# Side-chain changes in a minibinder against LYR motif-containing protein 2

The binder covered a mostly helical surface of LYR motif-containing protein 2 from Spiralia. Along this surface, tryptophan, tyrosine, methionine and aliphatic side chains lie among serines, glutamates and an arginine, and the site extends to the C-terminus of the sequence shown.

Target sequence: MMKADKIVLNLKQFMLRREVLKAYKDILKACYSIQDDSYRNEMINWTRHDFKMNKNLTDEAGIKISLTRAKMSLKELQTSINMAK

Starting sequence of the 93-residue minibinder: NNEKEKKEKRRAIFQLLLIRLKVRSIAEKAVLAINSPDKDEYLKKYEKIVQKFRKIVEGIKKNSDDPKVQIGVALAEKVIEEAEKVIKEVAKQ

In silico complex, binder last:
Amino acid sequence: MMKADKIVLNLKQFMLRREVLKAYKDILKACYSIQDDSYRNEMINWTRHDFKMNKNLTDEAGIKISLTRAKMSLKELQTSINMAK
Amino acid sequence: NNEKEKKEKRRAIFQLLLIRLKVRSIAEKAVLAINSPDKDEYLKKYEKIVQKFRKIVEGIKKNSDDPKVQIGVALAEKVIEEAEKVIKEVAKQ
Repeated sequence: MMKADKIVLNLKQFMLRREVLKAYKDILKACYSIQDDSYRNEMINWTRHDFKMNKNLTDEAGIKISLTRAKMSLKELQTSINMAK
Repeated sequence: NNEKEKKEKRRAIFQLLLIRLKVRSIAEKAVLAINSPDKDEYLKKYEKIVQKFRKIVEGIKKNSDDPKVQIGVALAEKVIEEAEKVIKEVAKQ
């Protein structure tokens, strides 16, 4: 019975998933610069939900796509925080 | 009134940000669905969601003169356009 193998990652996939985790942690950290409690909480909730949906990807191409999008999300969030001043 | 304008500006900017993030996530889900037996069902759902966001962005565009809000509109329009292209391309596979 091979049910556990769906989460097994090679070394490259493991390293990429660590980068995804770091990107999401950076997004959450940046959310605390949002002054409005309602918008801050909405951003945090969405970010956590998005991470939960993507954290178990096992395909290398899927993990790379997720990493690129997370990095873009961080950049967009930082830009929007500056524009909202 | 200056306070009200700042609050409306912040609301629009963050709403447009969330739309961009959600639309990019949908485009990613479309790519990941390329080999799914349920591909066409997923793409139909994703297109409906993207069209709903497009209408919201169009409303914000018409209701604001703030130049930073309009930058956010342009960014959201670009992200929506790219997501529609991705959905169309995946549907052809």

Structures were modelled, and each verdict of stronger, weaker or unchanged binding came from computation rather than experiment.

In the starting model, binder helix 1 supplied most of the interface. Its F14, L17, L18 and L21 covered a largely nonpolar stretch that included target Y39, M43, W46 and L77. Binder R20 and R24 formed salt bridges with target E76, and binder E28 formed one with target R69. From helix 3, K68 and I71 reached target M83.

All changes were made in the binder. Each design was built on, and compared with, the parent sequence, meaning the best one found up to that point.

## I13F + L32P

I13F + L32P greatly underperformed the starting sequence in silico. Binder I13 had rested against target S80, M83 and A84, and the bulkier phenylalanine lost S80. L32 had only grazed target G62, and proline made no lasting contact, while nearby binder E28 lost target I65. Proline may have distorted helix 1, although its effect could not be separated from that of F13.

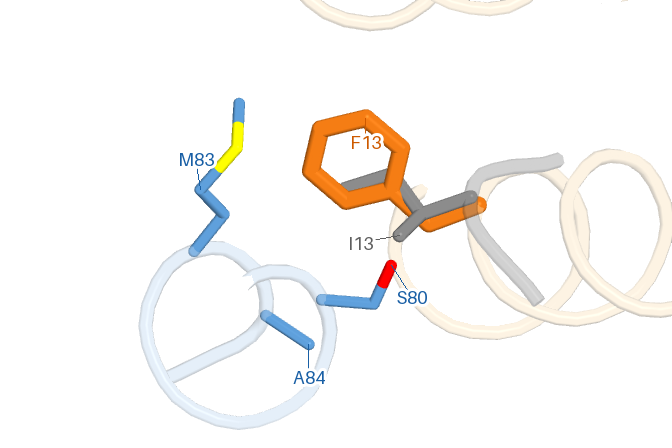
The I13F change beside target S80, M83 and A84, with the old side chain in gray, the new one in orange and target residues in blue. Here and below, any dashes link polar atoms that lie close in one sampled model; the discussion ignores those that don't recur across predictions.

## L21I + L75Y

L21I + L75Y was predicted to be harmless but offered no gain, so it was not kept. Isoleucine at binder position 21 retained target M43 and W46 and lost S73, and binder L17 slipped off target M43. Position 75, in helix 3, made no stable contact with the target as either residue. Keeping a hydrophobic side chain at position 21 may have been sufficient.

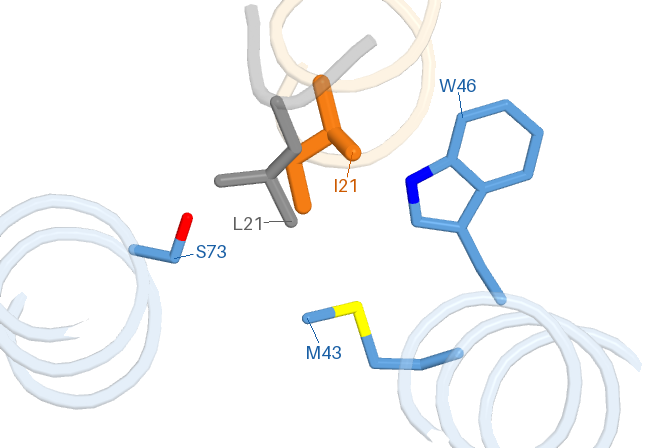
The L21I change with target M43, W46 and S73.

## L18V + S25E

Computed binding went down with L18V + S25E. The shorter valine still met target E42 and M43 but no longer reached W46. Binder S25 had also lain against that tryptophan, which the glutamate only brushed. Both changes thus loosened the packing around one large aromatic ring, a plausible reason for the decline.

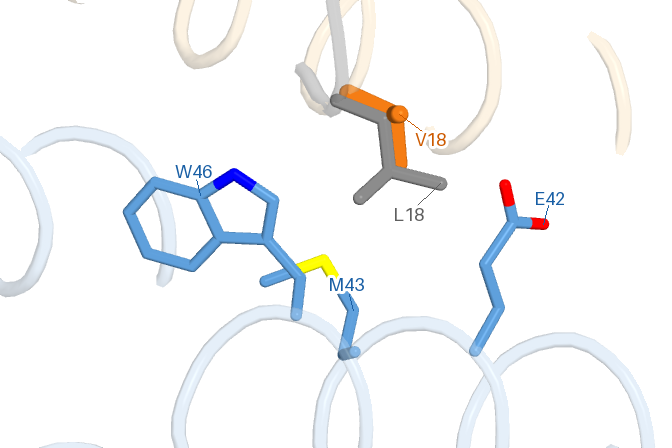
The L18V change with target E42, M43 and W46.

## K9R + S25A

Predicted affinity was higher with K9R + S25A, and this design became the parent sequence. Binder K9 had donated a hydrogen bond to the backbone of target K85, whereas arginine only skimmed target M83 and K85. Alanine at position 25 lay against target W46, as serine had. The contacts did not explain the gain, although alanine favors helices and its methyl group may suit the tryptophan ring better than a hydroxyl does.

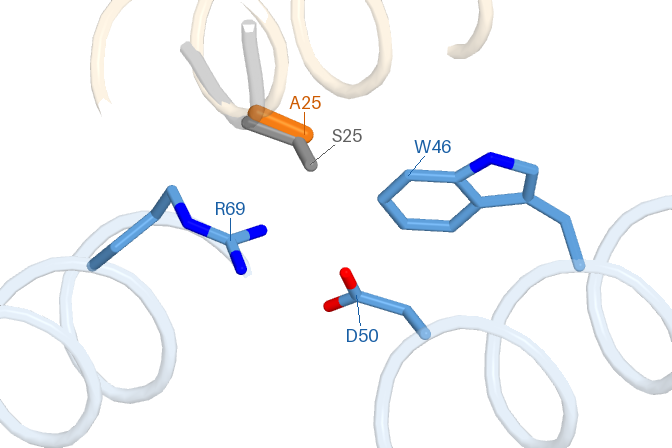
The S25A change with target W46, D50 and R69.

## L17V + E28V

L17V + E28V was expected to reduce affinity. Binder L17 had fitted among target M43, E76, L77 and S80, and valine lost the hydrophobic members of that group, M43 and L77. At position 28, valine kept target I65 but gave up both the packing and the salt bridge with R69. Either loss could have accounted for the result.

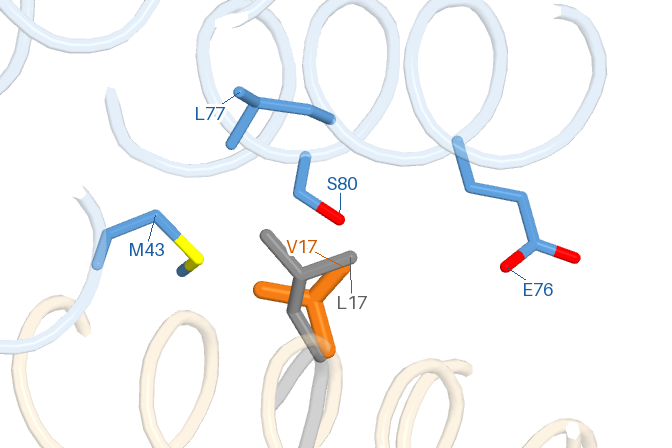
The L17V change with target M43, E76, L77 and S80.

## R10S + R24P

The design carrying R10S + R24P underperformed the parent sequence in silico. Serine at position 10 hardly reached target A84, on which arginine had rested. Proline at position 24 stayed against target R69 but lost M72 and the salt bridge to E76, and neighboring binder A25 left target W46. Proline lacks the amide hydrogen that a helix needs, so backbone strain may have contributed.

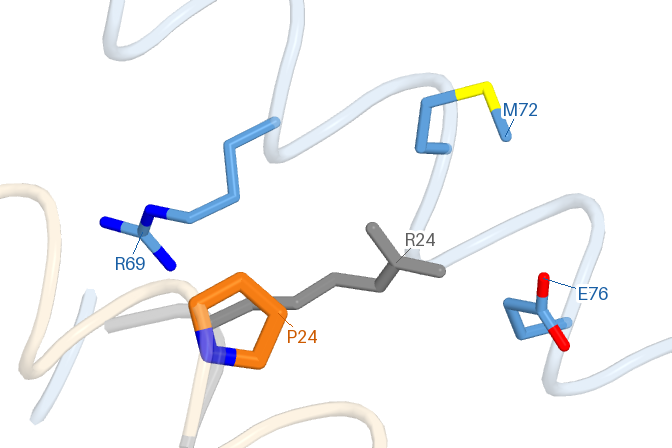
The R24P change with target R69, M72 and E76.

## R24V + A25M

With R24V + A25M, computed binding went down sharply. Valine preserved the packing of position 24 against target R69 and M72 but could not pair with E76, while methionine touched target W46 as alanine had. The contacts changed little for so large a drop. Crowding by methionine, or the poor helix propensity of valine, may have added to the loss of the salt bridge.

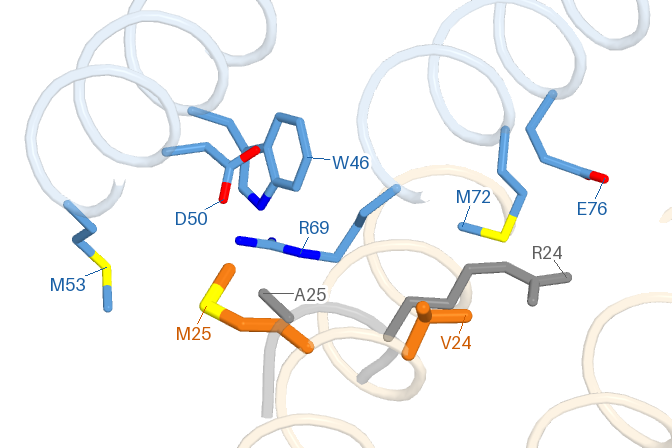
The A25M and R24V changes with target W46, D50, M53, R69, M72 and E76.

## R9A + R11I

R9A + R11I left predicted affinity about the same, and the parent sequence was retained. Alanine gave up the faint contacts of binder R9 with target M83 and K85, and isoleucine took the place of binder R11 against target Y39. Neither arginine appeared essential. This hinted, without proving it, that S25A had mattered more than K9R in the earlier gain.

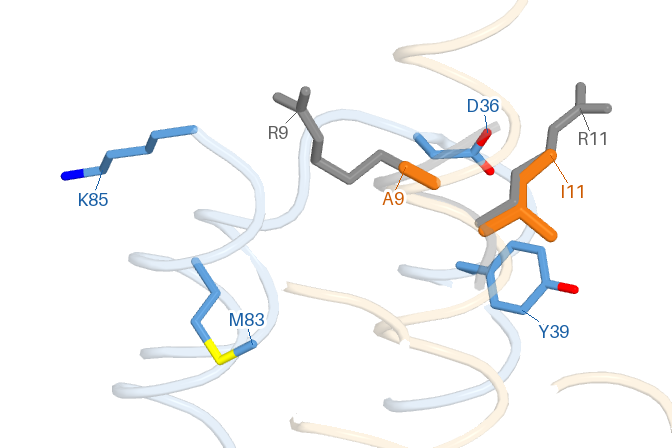
The R11I and R9A changes with target D36, Y39, M83 and K85.

## R20F + E28Y

R20F + E28Y was predicted to be harmful. Phenylalanine lay against target E76 but could reproduce neither the arginine's salt bridge to it nor the hydrogen bond to target S80. Tyrosine likewise covered target I65 and R69 without the glutamate's charge pairing. New contacts appeared elsewhere, but binder L18 and A25 both came away from target W46. Aromatic packing seemed a poor substitute for complementary charge here.

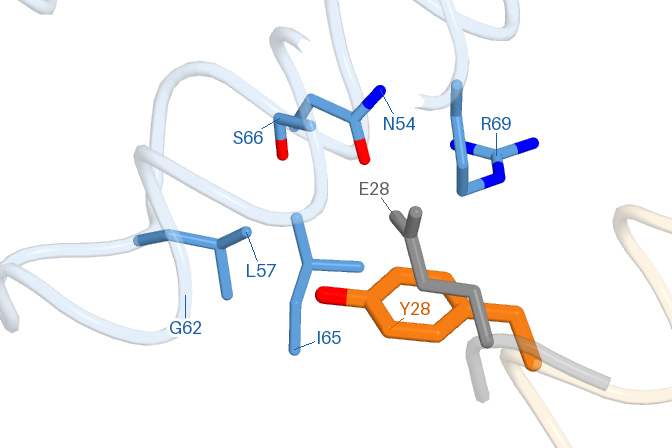
The E28Y change with target N54, L57, G62, I65, S66 and R69.

## E28D + L32I

Predicted affinity was lower for E28D + L32I. Aspartate, one methylene shorter than glutamate, maintained the salt bridge with target R69 but lost the packing against I65 and R69. Isoleucine dropped the marginal contact of position 32 with target G62, and binder A25 lost target W46. The result suggested that a negative charge alone was not enough at position 28 and that reach also counted.

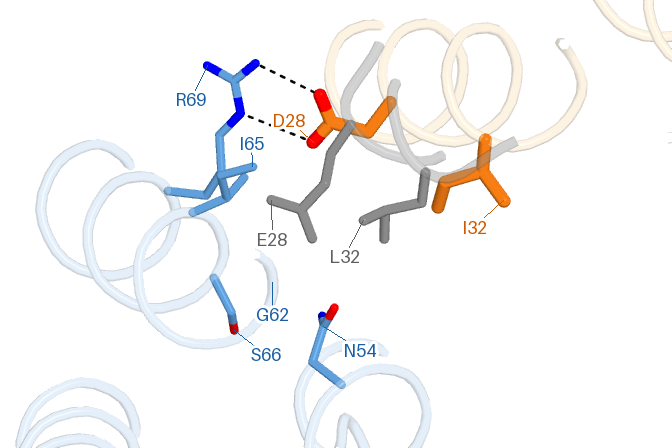
The E28D and L32I changes with target N54, G62, I65, S66 and R69.

## L17H + A25W

L17H + A25W underperformed in silico. Histidine kept the leucine's partners and added a hydrogen bond to target Y39, while tryptophan spread across target W46 and H49. Elsewhere, binder F14 lost target I34 and I81, and binder R11 lost target Y39. Burying a polar ring at position 17, or making room for a large one at 25, may have cost more than the added contacts returned.

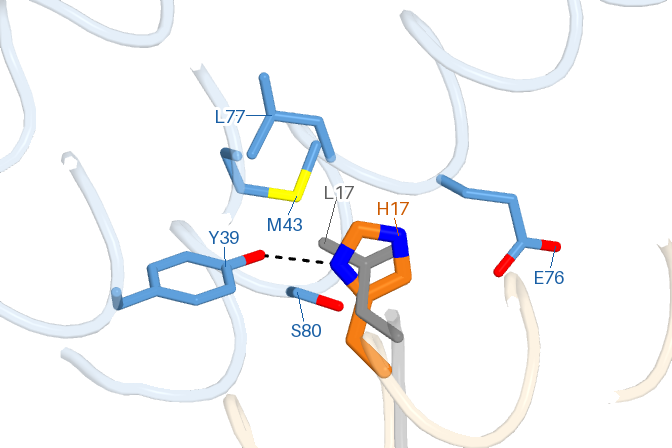
The L17H change with target Y39, M43, E76, L77 and S80.

## F14Y + L21F

F14Y + L21F was expected to enhance affinity, and both changes joined K9R + S25A in the parent sequence. Tyrosine at position 14 remained against target I34, Y39 and A84 but no longer met S80 or I81. Phenylalanine at position 21 had the same target partners as leucine: M43, W46 and S73. Its ring may have filled that space more fully, but no new contact explained the gain, and neither change was tested alone.

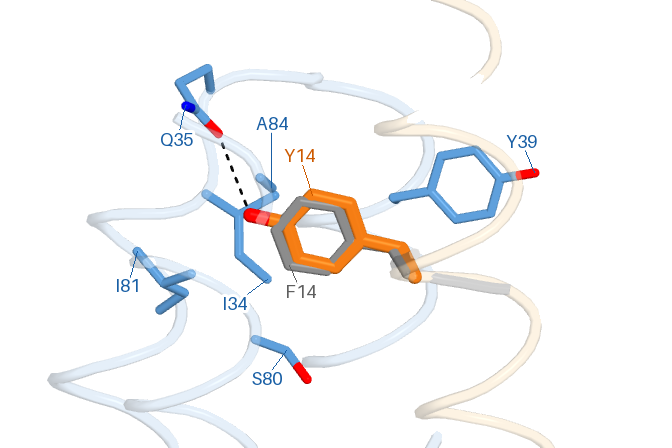
The F14Y change with target I34, Q35, Y39, S80, I81 and A84.

## R10L + A25W

Predicted affinity was much lower with R10L + A25W. Leucine rested on target A84 as arginine had. Tryptophan at position 25 touched target W46 and also R69, while binder E28 lost its packing against that arginine. The large ring may have intruded on its neighbors, which would fit the earlier design containing A25W.

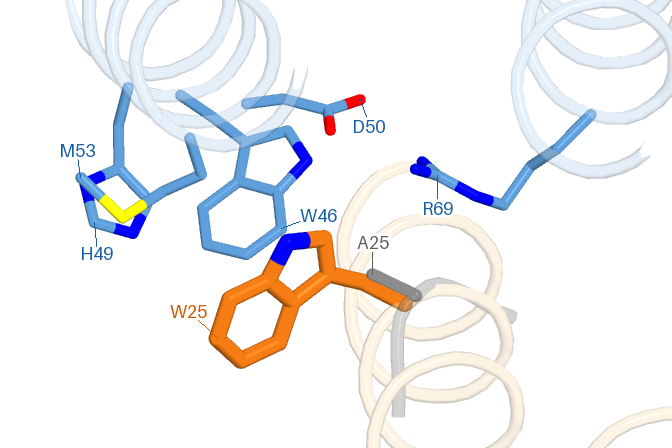
The A25W change with target W46, H49, D50, M53 and R69.

## A25Q + K68F

A25Q + K68F was predicted to be very harmful. Glutamine kept target W46, reached R69 and formed a hydrogen bond with D50, and phenylalanine replaced lysine against target M83. The contacts, richer than before, did not account for the outcome. A longer side chain at position 25 may have fitted poorly, or the positive charge at position 68 may have been useful near the end of the target chain.

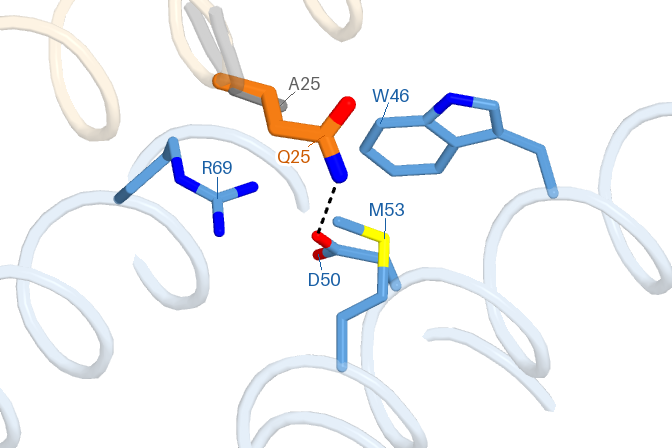
The A25Q change with target W46, D50, M53 and R69.

## R24S + K68R

Computed binding was essentially unchanged by R24S + K68R, and the pair was not carried forward. Serine still touched target R69 but lost M72 and the salt bridge with E76. Arginine at position 68 stayed against target M83 and added hydrogen bonds to the backbone of M83 and K85. Either the salt bridge from binder R24 was dispensable, or the new bonds compensated for it.

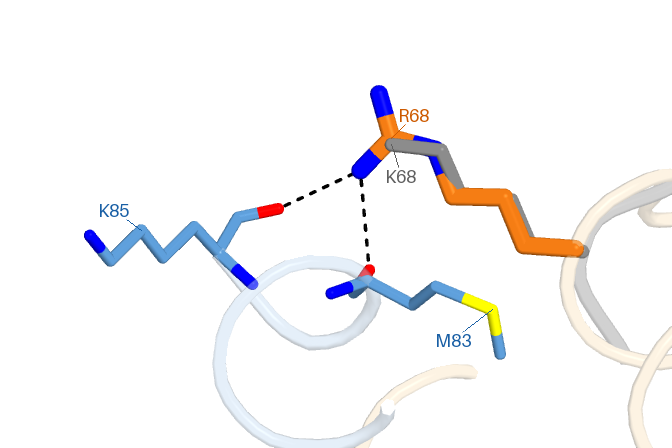
The K68R change with target M83 and K85.

## K22W + R24Q

K22W + R24Q underperformed by a wide margin in silico. Tryptophan at position 22 met target H49 as well as the lysine's partner, W46, but binder L18 and A25 both lost their hold on W46. Glutamine at position 24 made no persistent contact with the target. The new ring may have displaced better packing, with the loss of the arginine's contacts as a possible further cost.

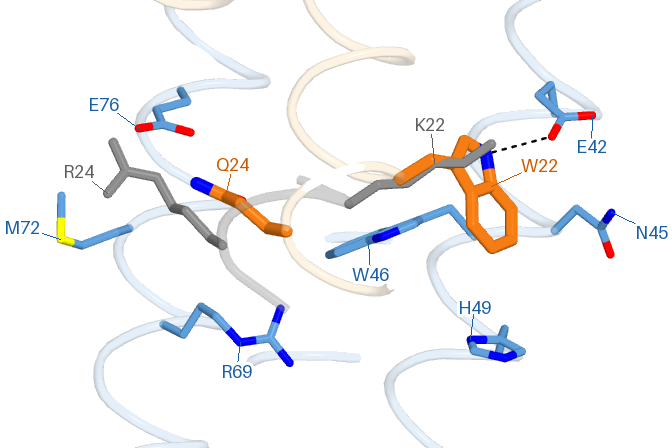
The K22W and R24Q changes with target E42, N45, W46, H49, R69, M72 and E76.

## L18F + A25G

L18F + A25G was expected to reduce affinity substantially. Phenylalanine at position 18 kept target E42 and M43 but exchanged W46 for Y39. Glycine also lost target W46 and made only a glancing contact with R69. As with L18V + S25E, both positions withdrew from the tryptophan, and the flexibility of glycine may have weakened the helix too.

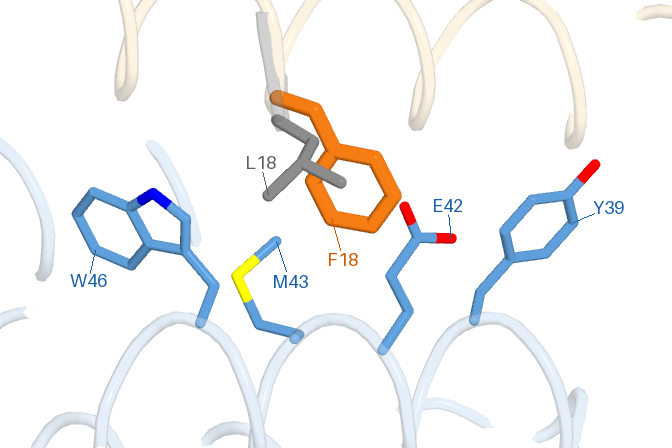
The L18F change with target Y39, E42, M43 and W46.

## F21M + L32A

F21M + L32A performed about as well as the parent sequence in silico and was not adopted. Methionine met target M43, W46 and S73 just as phenylalanine had, which suggested that position 21 did not require an aromatic ring. Alanine removed only the slight contacts of binder L32 with target L57 and G62.

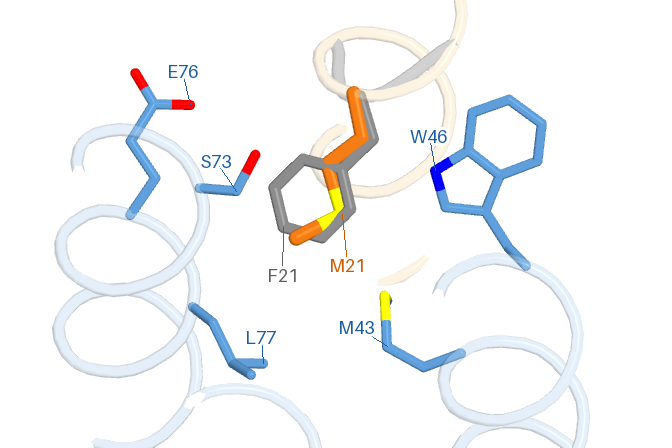
The F21M change with target M43, W46, S73, E76 and L77.

## R10N + E28Q

Computed binding went up with R10N + E28Q, and both changes were kept. Asparagine remained against target A84 and added a hydrogen bond to its backbone, while binder R9 gained one to the backbone of target K85. Glutamine kept target I65 and traded the salt bridge for hydrogen bonds with target N54, S66 and R69. It has the reach of glutamate but can both donate and accept hydrogen bonds, which may suit this polar patch. The contributions of the two changes were not separated.

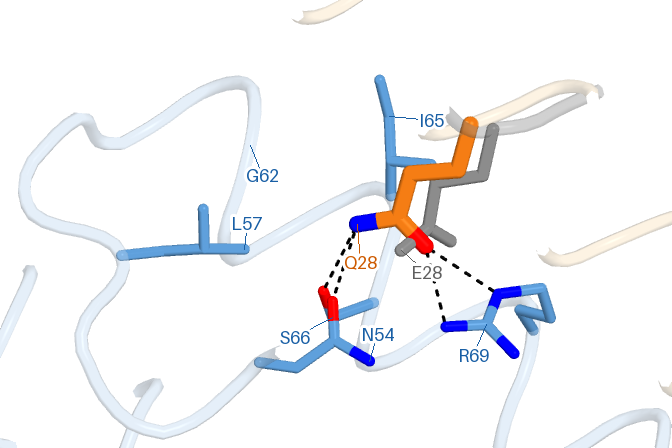
The E28Q change with target N54, L57, G62, I65, S66 and R69.

## K9R + R10N + F14Y + L21F + S25A + E28Q

The best design overall carried these accumulated changes. It far outperformed the starting sequence in silico, and its interface was predicted with confidence.

Final sequence: NNEKEKKERNRAIYQLLLIRFKVRAIAQKAVLAINSPDKDEYLKKYEKIVQKFRKIVEGIKKNSDDPKVQIGVALAEKVIEEAEKVIKEVAKQ

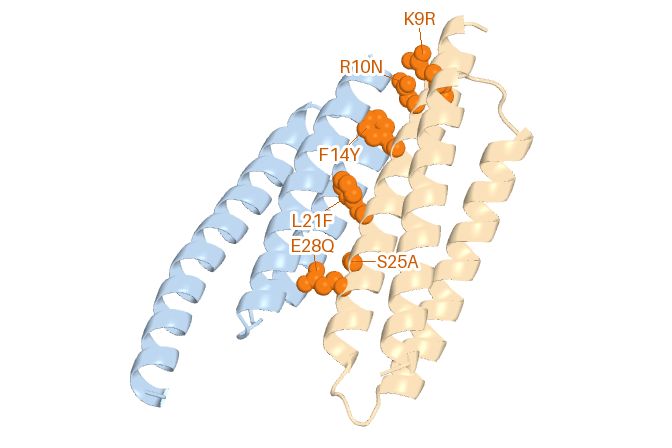
The whole final complex, with the target in pale blue, the binder in pale orange and the side chains that differ from the start as orange spheres.

## What the predictions favor for this target

The predictions favored an unbroken helix laying hydrophobic side chains across target I34, Y39, M43, W46 and L77. Because changes came in pairs, the preferences at single positions remain inferences. The best design had an aromatic residue at binder position 14, leucines at 17 and 18, and phenylalanine at 21, where methionine served about equally well. Alanine was preferred at position 25, against target W46: every design that put glycine, glutamate, glutamine, methionine or tryptophan there had lower predicted affinity.

Around this core, the models favored polar side chains matched to their partners. Glutamine at binder position 28 reached target N54, S66 and R69, asparagine at 10 bonded to the backbone of target A84, and arginines at 20 and 24 paired with target E76. Replacement of R24 was tolerated only in the design with serine there and K68R. Lysine or arginine suited position 68 beside target M83, while binder positions 9, 11 and 75 appeared permissive.

The predictions argued against proline or glycine in helix 1, valine or histidine at binder position 17, valine or phenylalanine at 18, tryptophan at 22, and valine, aspartate or tyrosine at 28. Added contacts did not by themselves signal improvement, whereas every design that lost packing against target W46 underperformed in silico.